# Substitutions in a nanobody designed against YoeB

The target was the bacterial putative mRNA interferase YoeB.

Target sequence: MSKIKKKLNNELKNEKQVVFSELGWEDYQYWRKNDNKKFERLNDLIEDALKCPYSGIGKPEKLSGDLKGFYSRRIDSTHRFVYTIKDGELCIVMARFHY

Starting nanobody, numbered sequentially along the chain: EVQLLESGGGEVQPGGSLRLSCAASGFTLSKYDMSWYRQAPGKQREWVSYIFKSGIRAYAESVKGRFTISRDNAKNTLYLQMSSLRAEDTAVYYCAKLSTPGDEDDDGGPFDVWGQGTLVTVKP

Structure prediction before any mutation:
Amino acid sequence: MSKIKKKLNNELKNEKQVVFSELGWEDYQYWRKNDNKKFERLNDLIEDALKCPYSGIGKPEKLSGDLKGFYSRRIDSTHRFVYTIKDGELCIVMARFHY
Amino acid sequence: EVQLLESGGGEVQPGGSLRLSCAASGFTLSKYDMSWYRQAPGKQREWVSYIFKSGIRAYAESVKGRFTISRDNAKNTLYLQMSSLRAEDTAVYYCAKLSTPGDEDDDGGPFDVWGQGTLVTVKP
């Protein structure tokens, strides 16, 4: 990617928006309060998903069943960041394992 | 001393607009994630909007498309532009500096910092 294109992509990235569901926000706050390394990892995953929603770090996987239309990325062996793209926005529905 | 001071609240008609301000002192606002919360009488505090230190903006589903968070780094001030206001938006609005426990950064200490709040009333 050229230096000019990379600069333009960075500027365009700053205009993208995130939408948290209630559960997604609770999970985000859980990591902020309880595990700084996982919180930093989750922030990296969010930033990467904003750039490239369907590929990148955390082994992006398309989900099926009740979560059809959503994607997941791995925070660790147990926890997943679950999101979709709707109206050009990154919609975060979960960021922690839930029974 | 770390302080947050909200202003800009008031009474508005449904469909109206207000801009809330949060003046920060004692720390550099752009180095931290910042948030708006609100609390209606008799209800639990509810998250509204968040700005990452990178400048990425986040919203609760209930305010998406109606509220815009922003900051002015030169004035060390956080904003919430509210539009298409509804009766359910009536609340005391708080800005917050959200800490990361275990961080060695001493700006604002190891706990979250909250403002005193500013009241927004959307008339019935």
């Amino acid at each position: 990617m050229s230096k000019i294109k990379k600069k333009l992509n960075n500027e365009l990235k700053n205009e993208k928006q995130v939408v948290f569901s209630e559960l997604g926000w609770e999970d985000y706050q859980y990591w902020r309060k309880n595990d700084n390394k996982k919180f930093e990892r989750l922030n990296d995953l969010i930033e990467d998903a904003l750039k490239c929603p369907y590929s990148g770090i955390g082994k992006p996987e398309k989900l099926s069943g009740d979560l059809k239309g959503f994607y997941s990325r791995r925070i660790d062996s147990t926890h997943r960041f679950v999101y979709t793209i709707k109206d050009g926005e990154l919609c975060i529905v979960m960021a922690r394992f839930h029974y | 001393e770390v302080q947050l001071l909200e202003s800009g609240g008031g009474e508005v008609q449904p469909g109206g607009s207000l801009r809330l301000s949060c003046a920060a002192s004692g720390f550099t606002l752009s180095k931290y994630d910042m948030s708006w919360y609100r609390q209606a009488p008799g209800k639990q505090r509810e998250w509204v909007s968040y700005i990452f230190k990178s400048g990425i903006r986040a919203y609760a589903e209930s305010v998406k498309g109606r509220f815009t968070i922003s900051r002015d780094n030169a004035k060390n001030t956080l904003y919430l532009q509210m539009s298409s206001l509804r009766a359910e938006d009536t609340a005391v609005y708080y800005c917050a500096k959200l800490s990361t426990p275990g961080d060695e950064d001493d700006d604002g200490g190891p706990f979250d910092v909250w403002g005193q709040g500013t009241l927004v009333t959307v008339k019935p």

Every structure and effect reported here was computed rather than measured.

## Mutant 1: S99Y

Judged against the starting design, the S99Y mutant's predicted hold on the target was firmer. This CDR3 position hydrogen-bonded to target Arg32 through its backbone with either side chain. Binder Thr100 gained contact with Arg32 and binder Glu61 with target Ser21, while binder Asp112 lost its salt bridge to Arg32. The ring itself found no partner, so the contacts did not clearly explain the gain. S99Y was kept, and this mutant became the incumbent.

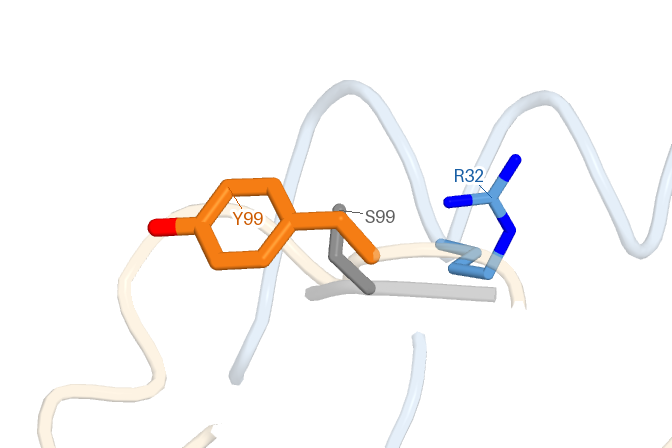
S99Y beside target Arg32, with the old side chain in gray, the new one in orange and the target in blue. Here and below, any dashes link polar atoms that lie close in one sampled model; the discussion ignores those that don't recur across predictions.

## Mutant 2: Y59H and Y99E

With Y59H in CDR2 and Y99E in CDR3, the binder was predicted to underperform the incumbent by a wide margin. Both positions kept their backbone hydrogen bonds, His59 to target Val18 and Phe20, and Glu99 to target Arg32. Binder Tyr37 lost its hydrogen bond to target Trp25, binder Thr100 shifted from Arg32 to target Asn36, and the Asp112 salt bridge returned. Neither substitution could be blamed alone, and both were dropped.

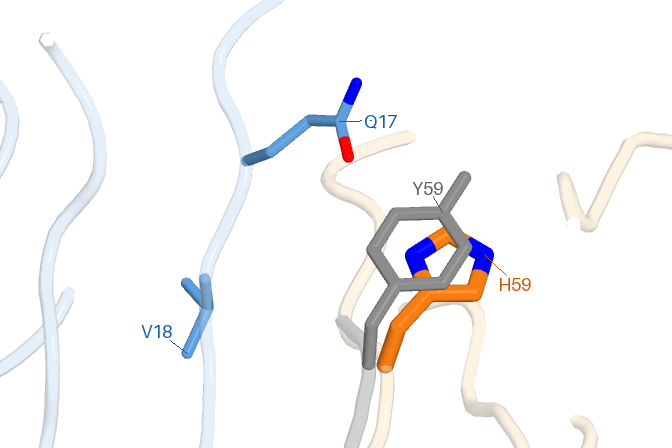
Y59H with target Gln17 and Val18.

## Mutant 3: F52Q

Against the target, the F52Q mutant performed better than the incumbent in the prediction. In CDR2, Phe52 had rested against target Tyr28, whereas glutamine hydrogen-bonded to both Tyr28 and target Asn43. Its amide probably suited these polar helix residues better than a bare ring did. Binder Tyr50 also gained a hydrogen bond to Tyr28 and the Asp112 salt bridge formed again, although binder Ala58 and Thr100 left target Val18 and Arg32, respectively. F52Q was carried forward.

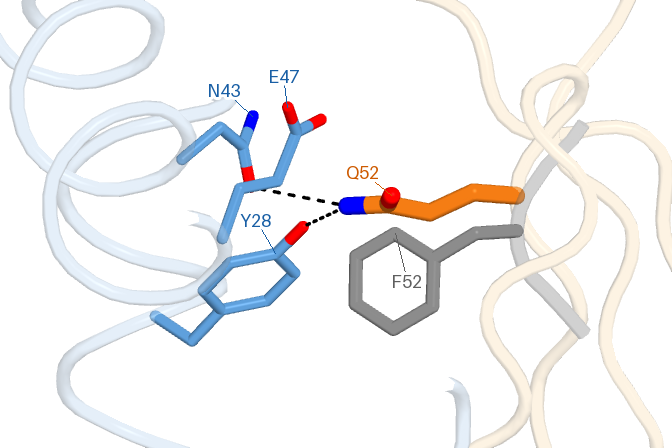
F52Q with target Tyr28, Asn43 and Glu47.

## Mutant 4: Y99G

Engineering Y99G into the binder left it an essentially unchanged partner for the target, as modelled. Glycine preserved the backbone hydrogen bond to target Arg32, an interaction that needs no side chain. The tyrosine ring therefore seemed dispensable, leaving its earlier advantage over serine unexplained. The incumbent kept Tyr99.

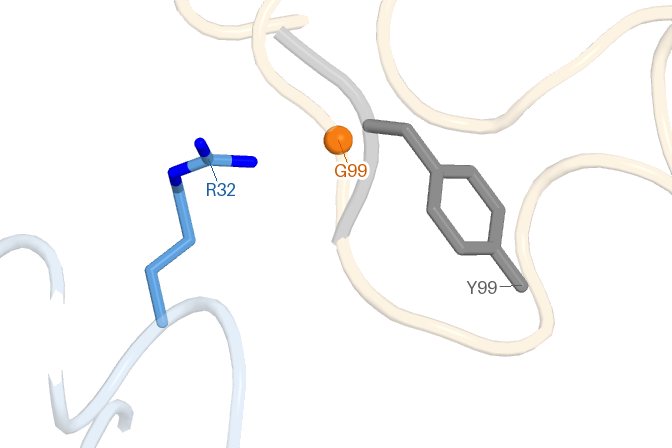
Y99G beside target Arg32.

## Mutant 5: S35K

Compared with the incumbent's, the S35K mutant's computed hold was far looser. Ser35, in CDR1, only grazed target Trp25, and lysine did no more. The hydrogen bond from binder Tyr37 to Trp25 disappeared, while binder Lys64 gained a salt bridge to target Asp87 and binder Thr100 met target Arg32. A long, charged side chain may have been hard to accommodate so near the target's indole ring. Ser35 stayed.

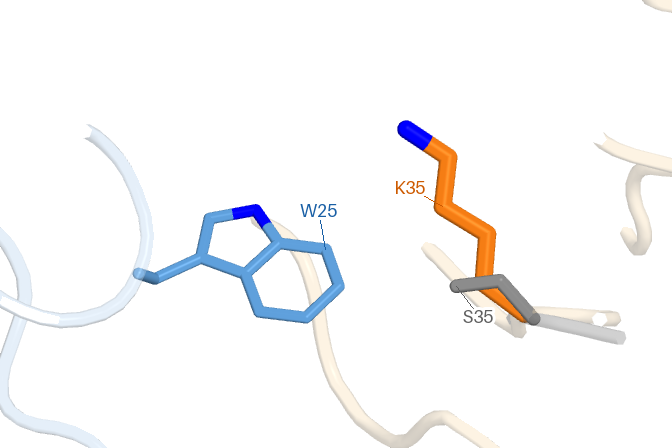
S35K beside target Trp25.

## Mutant 6: Y50L and P101Q

With Y50L and P101Q in place, the binder was predicted to roughly match the incumbent. In CDR2, Leu50 still lay against target Trp25 and Tyr28 but had no hydroxyl to bond with the latter. In CDR3, Gln101 kept proline's contact with target Lys33, reached target Asn34, and hydrogen-bonded to the target backbone at Arg32 and Asn36. Binder Tyr37 lost its bond to Trp25. Gains and losses may have cancelled, and neither substitution was kept.

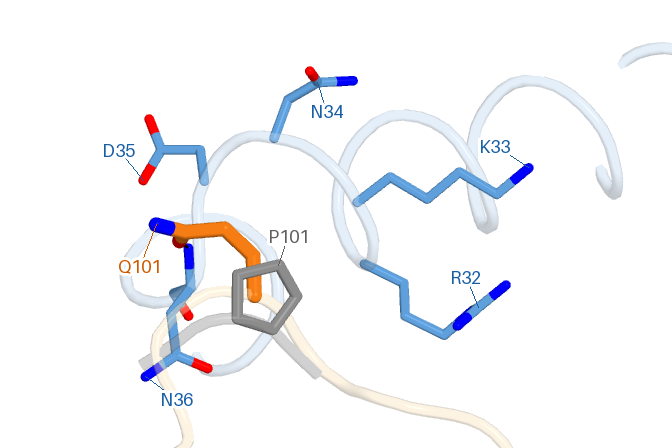
P101Q with target Arg32, Lys33, Asn34, Asp35 and Asn36.

## Mutant 7: Y50W and Q52M

The mutant carrying Y50W and Q52M performed better than the incumbent in the modelled complex. Trp50 retained contact with target Trp25 and Tyr28 and extended along the same helix to Gln29 and Arg32. Met52 lay against Tyr28, and binder Thr100 regained Arg32.

The hydrogen bonds from binder positions 37, 50 and 52 were all lost, as was the Asp112 salt bridge. Broader packing apparently outweighed these polar contacts, though this mutant alone could not divide the credit. Both substitutions joined S99Y in the incumbent.

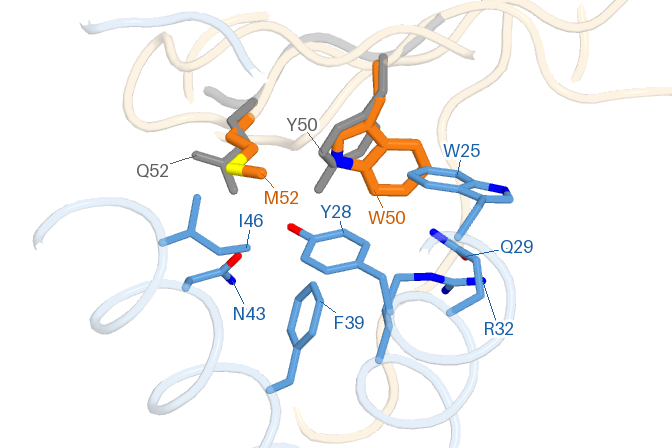
Y50W and Q52M with target Trp25, Tyr28, Gln29, Arg32, Phe39, Asn43 and Ile46.

## Mutant 8: I56M and Y59M

Introducing I56M and Y59M into CDR2 made the binder a far looser predicted partner. Ile56 had touched target Lys16, Glu47 and Leu50, while methionine kept only Leu50 and added target Ile46. Met59 preserved tyrosine's contact with target Gln17 and its backbone bonds, but binder Trp50 lost target Gln29. Flexible chains may have fitted less well than the branched and aromatic ones they replaced, though their effects were not separated. Both were discarded.

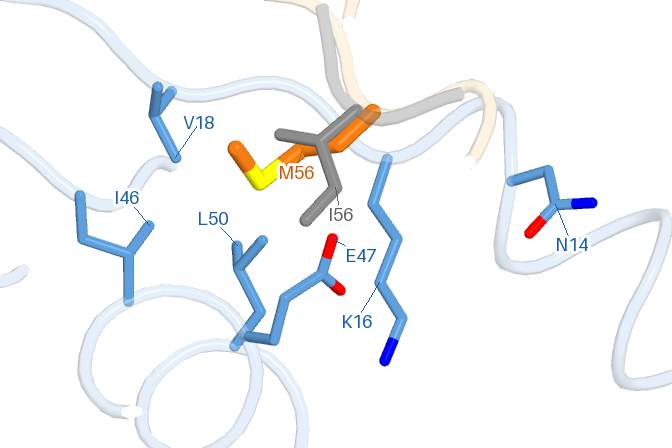
I56M with target Asn14, Lys16, Val18, Ile46, Glu47 and Leu50.

## Mutant 9: T100P

Judged against the incumbent, the T100P mutant's expected grip was much weaker. Proline kept threonine's contact with target Arg32 and added target Asn36, but neighbouring binder Pro101 came away from target Lys33. Proline restricts the backbone, so two in succession may have forced CDR3 into a less suitable shape. Thr100 was retained.

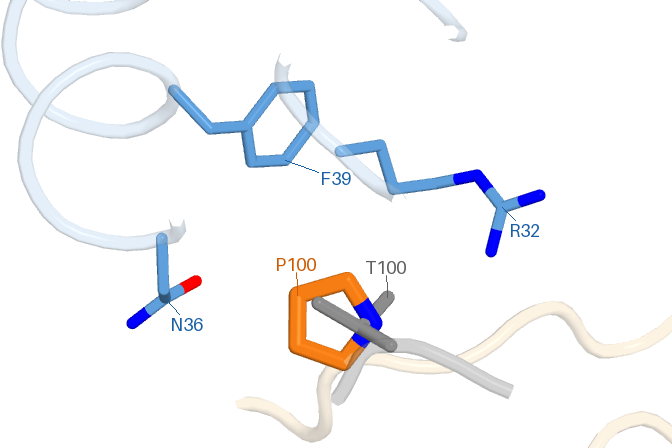
T100P with target Arg32, Asn36 and Phe39.

## Mutant 10: W50F

With W50F in place, the binder underperformed the incumbent in the prediction. Phenylalanine still met target Trp25 and Tyr28 but fell short of Gln29 and Arg32. Because binder Met52 was unchanged, this comparison isolated position 50 and suggested that the larger indole helped through its reach along the helix. Trp50 stayed.

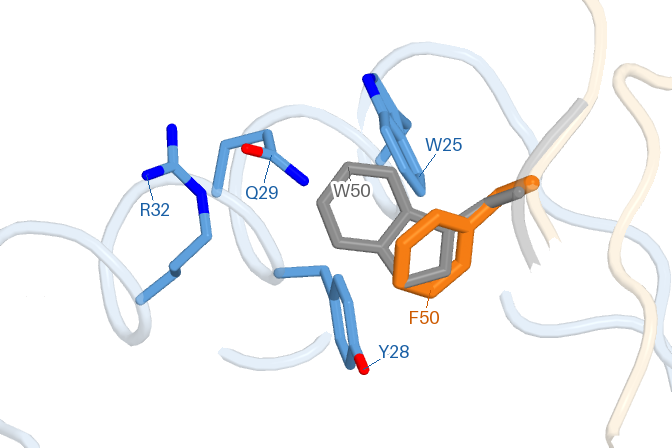
W50F with target Trp25, Tyr28, Gln29 and Arg32.

## Mutant 11: S54E and R57N

Against the target, the mutant with S54E and R57N in CDR2 was predicted to perform far worse than the incumbent. Ser54 had only brushed target Lys16, whereas Arg57 had hydrogen-bonded to target Asn14 and paired its backbone with target Lys16 and Val18. The mutant could not be placed reliably on the target, so there were no new contacts to explain the loss. Neither substitution was kept.

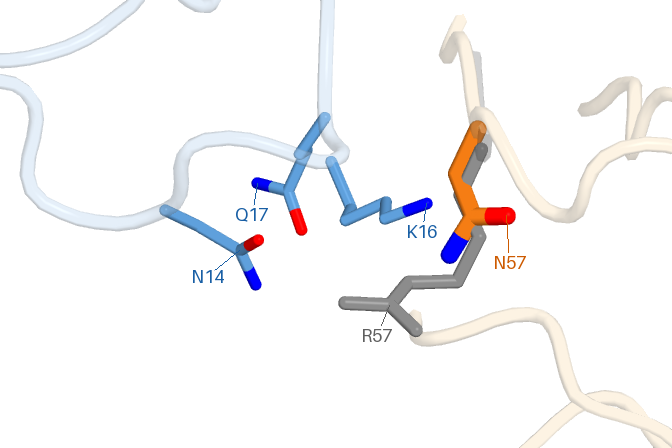
R57N, with the mutant laid onto the earlier design's pose, beside target Asn14, Lys16 and Gln17.

## Mutant 12: M52A

Once M52A was engineered in, the binder became a much looser partner in the computation. Alanine made no stable contact with the target, giving up methionine's packing against target Tyr28. Binder Trp50 also lost target Gln29 and Arg32, and the return of binder Tyr37's bond to target Trp25 did not compensate. Methionine probably both filled space and supported the nearby indole. It was retained.

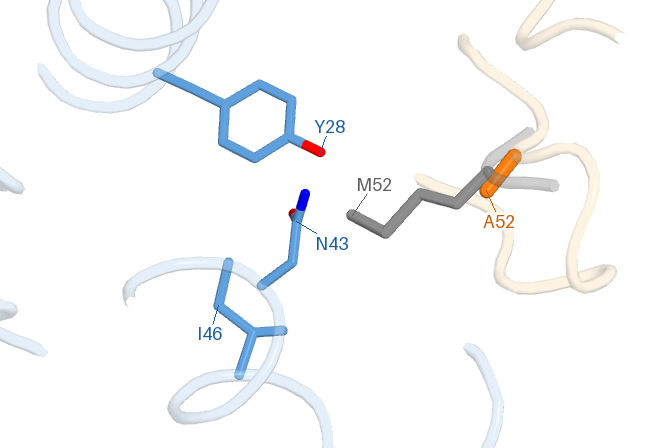
M52A with target Tyr28, Asn43 and Ile46.

## Mutant 13: I56G

Relative to the incumbent's, the I56G mutant's modelled hold was far looser. Isoleucine's packing gave way to glancing contact with target Lys16, Val18 and Leu50. Binder Tyr59 lost its backbone bonds to target Val18 and Phe20, and framework Trp47 left Phe20. Meanwhile, binder Met52 reached target Phe20 and Ile46, and binder Asp33 bonded to target Tyr28. This rearrangement suggested that Ile56 helped seat CDR2 along the target strand. I56G was dropped.

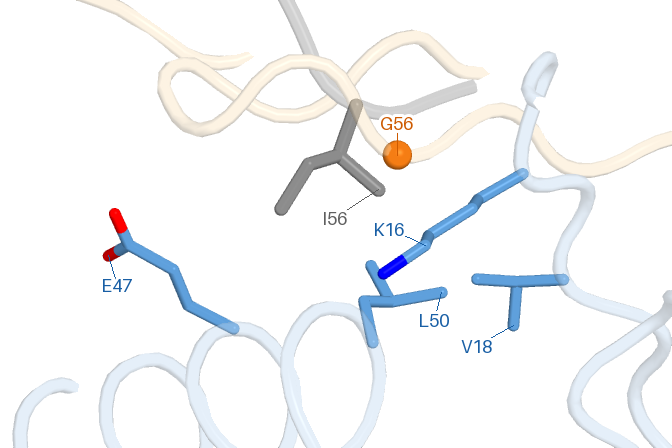
I56G with target Lys16, Val18, Glu47 and Leu50.

## Mutant 14: Y99W

With Y99W in place, the binder was expected to do about as well as the incumbent. Tryptophan kept the backbone hydrogen bond to target Arg32 and added no contact. As with glycine, changing the size of the side chain made little difference, consistent with a position that engaged the target through its main chain. Tyr99 remained.

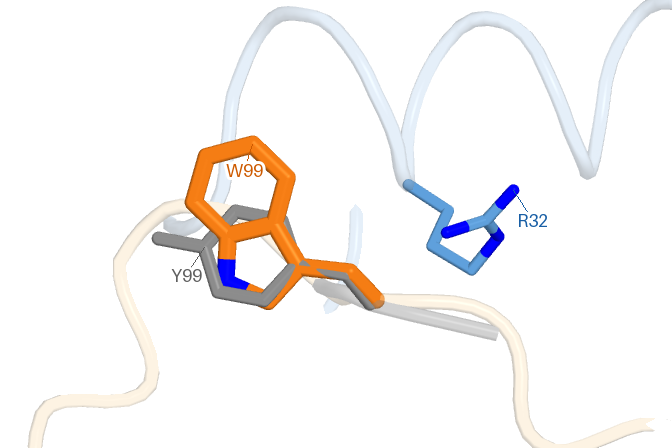
Y99W beside target Arg32.

## Mutant 15: R57A and L98D

The mutant combining R57A in CDR2 and L98D in CDR3 performed far worse than the incumbent in the prediction. Arg57 had bonded to target Asn14, Lys16 and Val18, and Leu98 had rested against target Arg32. Shortening one side chain and charging the other may have disturbed both patches, but no trustworthy complex emerged to show this. Both were discarded.

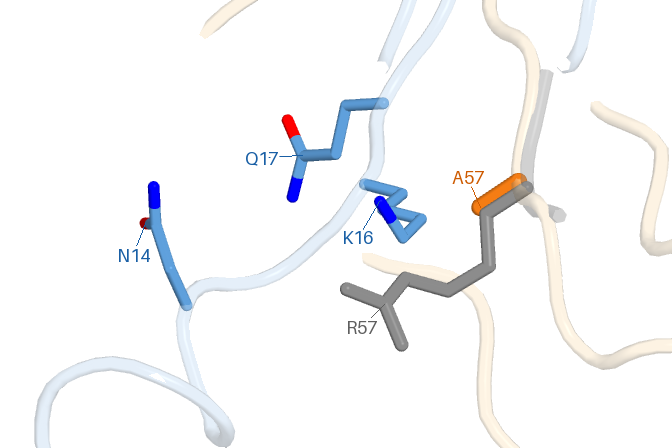
R57A with target Asn14, Lys16 and Gln17.

## Mutant 16: R57Y and T100P

Building in R57Y and T100P gave the target a looser predicted partner than the incumbent. Tyr57 kept the hydrogen bonds that arginine had made and added packing against target Lys16 and Gln17. Position 100 exchanged target Arg32 for Asn36 and Phe39. Binder Tyr59 lost its backbone pairing, and binder Trp47 lost target Phe20. The setback was smaller than with T100P alone, so Tyr57 may have partly compensated, but it was never tried by itself. Neither substitution was kept.

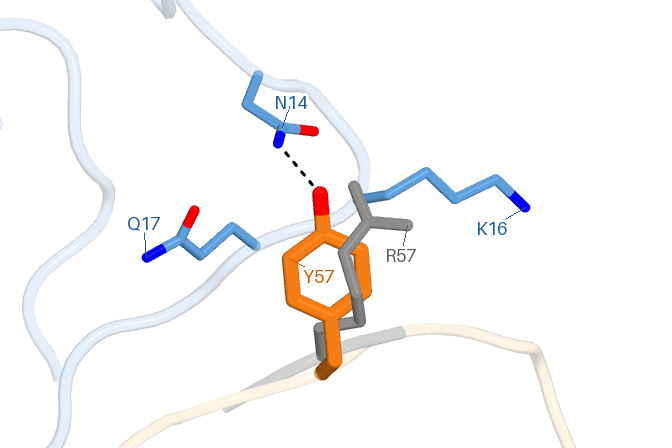
R57Y with target Asn14, Lys16 and Gln17.

## The final design

The best design was mutant 7, which carried Y50W, F52M and S99Y relative to the start. It was predicted to bind far better than the starting nanobody, and its interface was modelled with confidence.

Final sequence: EVQLLESGGGEVQPGGSLRLSCAASGFTLSKYDMSWYRQAPGKQREWVSWIMKSGIRAYAESVKGRFTISRDNAKNTLYLQMSSLRAEDTAVYYCAKLYTPGDEDDDGGPFDVWGQGTLVTVKP

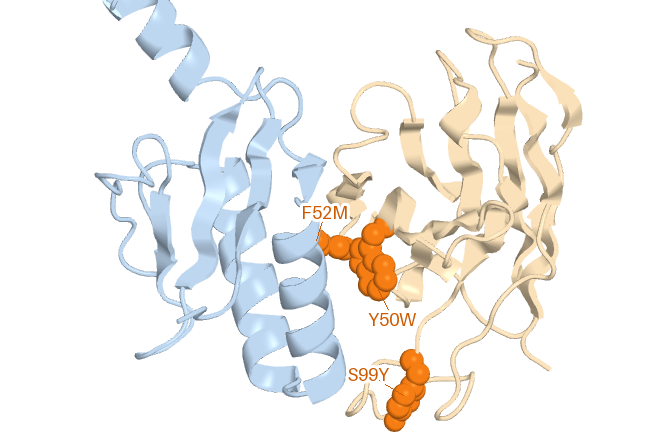
The whole final complex, with the target in pale blue, the binder in pale orange and the side chains that differ from the start as orange spheres.

## What YoeB wanted from a binder

The predictions favored broad packing on the target helix from Trp25 to Arg32. Binder position 50 did best with a large aromatic, tryptophan, next to a long, flexible side chain at 52, where glutamine beat phenylalanine and methionine far outdid alanine. The polar contacts of binder Tyr37 and Asp112 were expendable.

They also favored pairing CDR2 with the target backbone at Lys16, Val18 and Phe20, through binder Arg57 and Tyr59. Branched, hydrophobic Ile56 appeared to anchor this stretch near target Leu50, with framework Trp47 covering target Phe20 and Trp25. In CDR3, Leu98 through Pro101 met target Arg32 and Lys33, and position 99 accepted glycine, tyrosine or tryptophan about equally.

The predictions argued against stripping the side chain from binder position 52 or 56, shrinking Trp50 to phenylalanine, or placing lysine at 35 or proline at 100. Substitutions at 54, 57, 59 and 98 were tried only in pairs, all unfavorable, so the case for preserving each of those residues was less certain.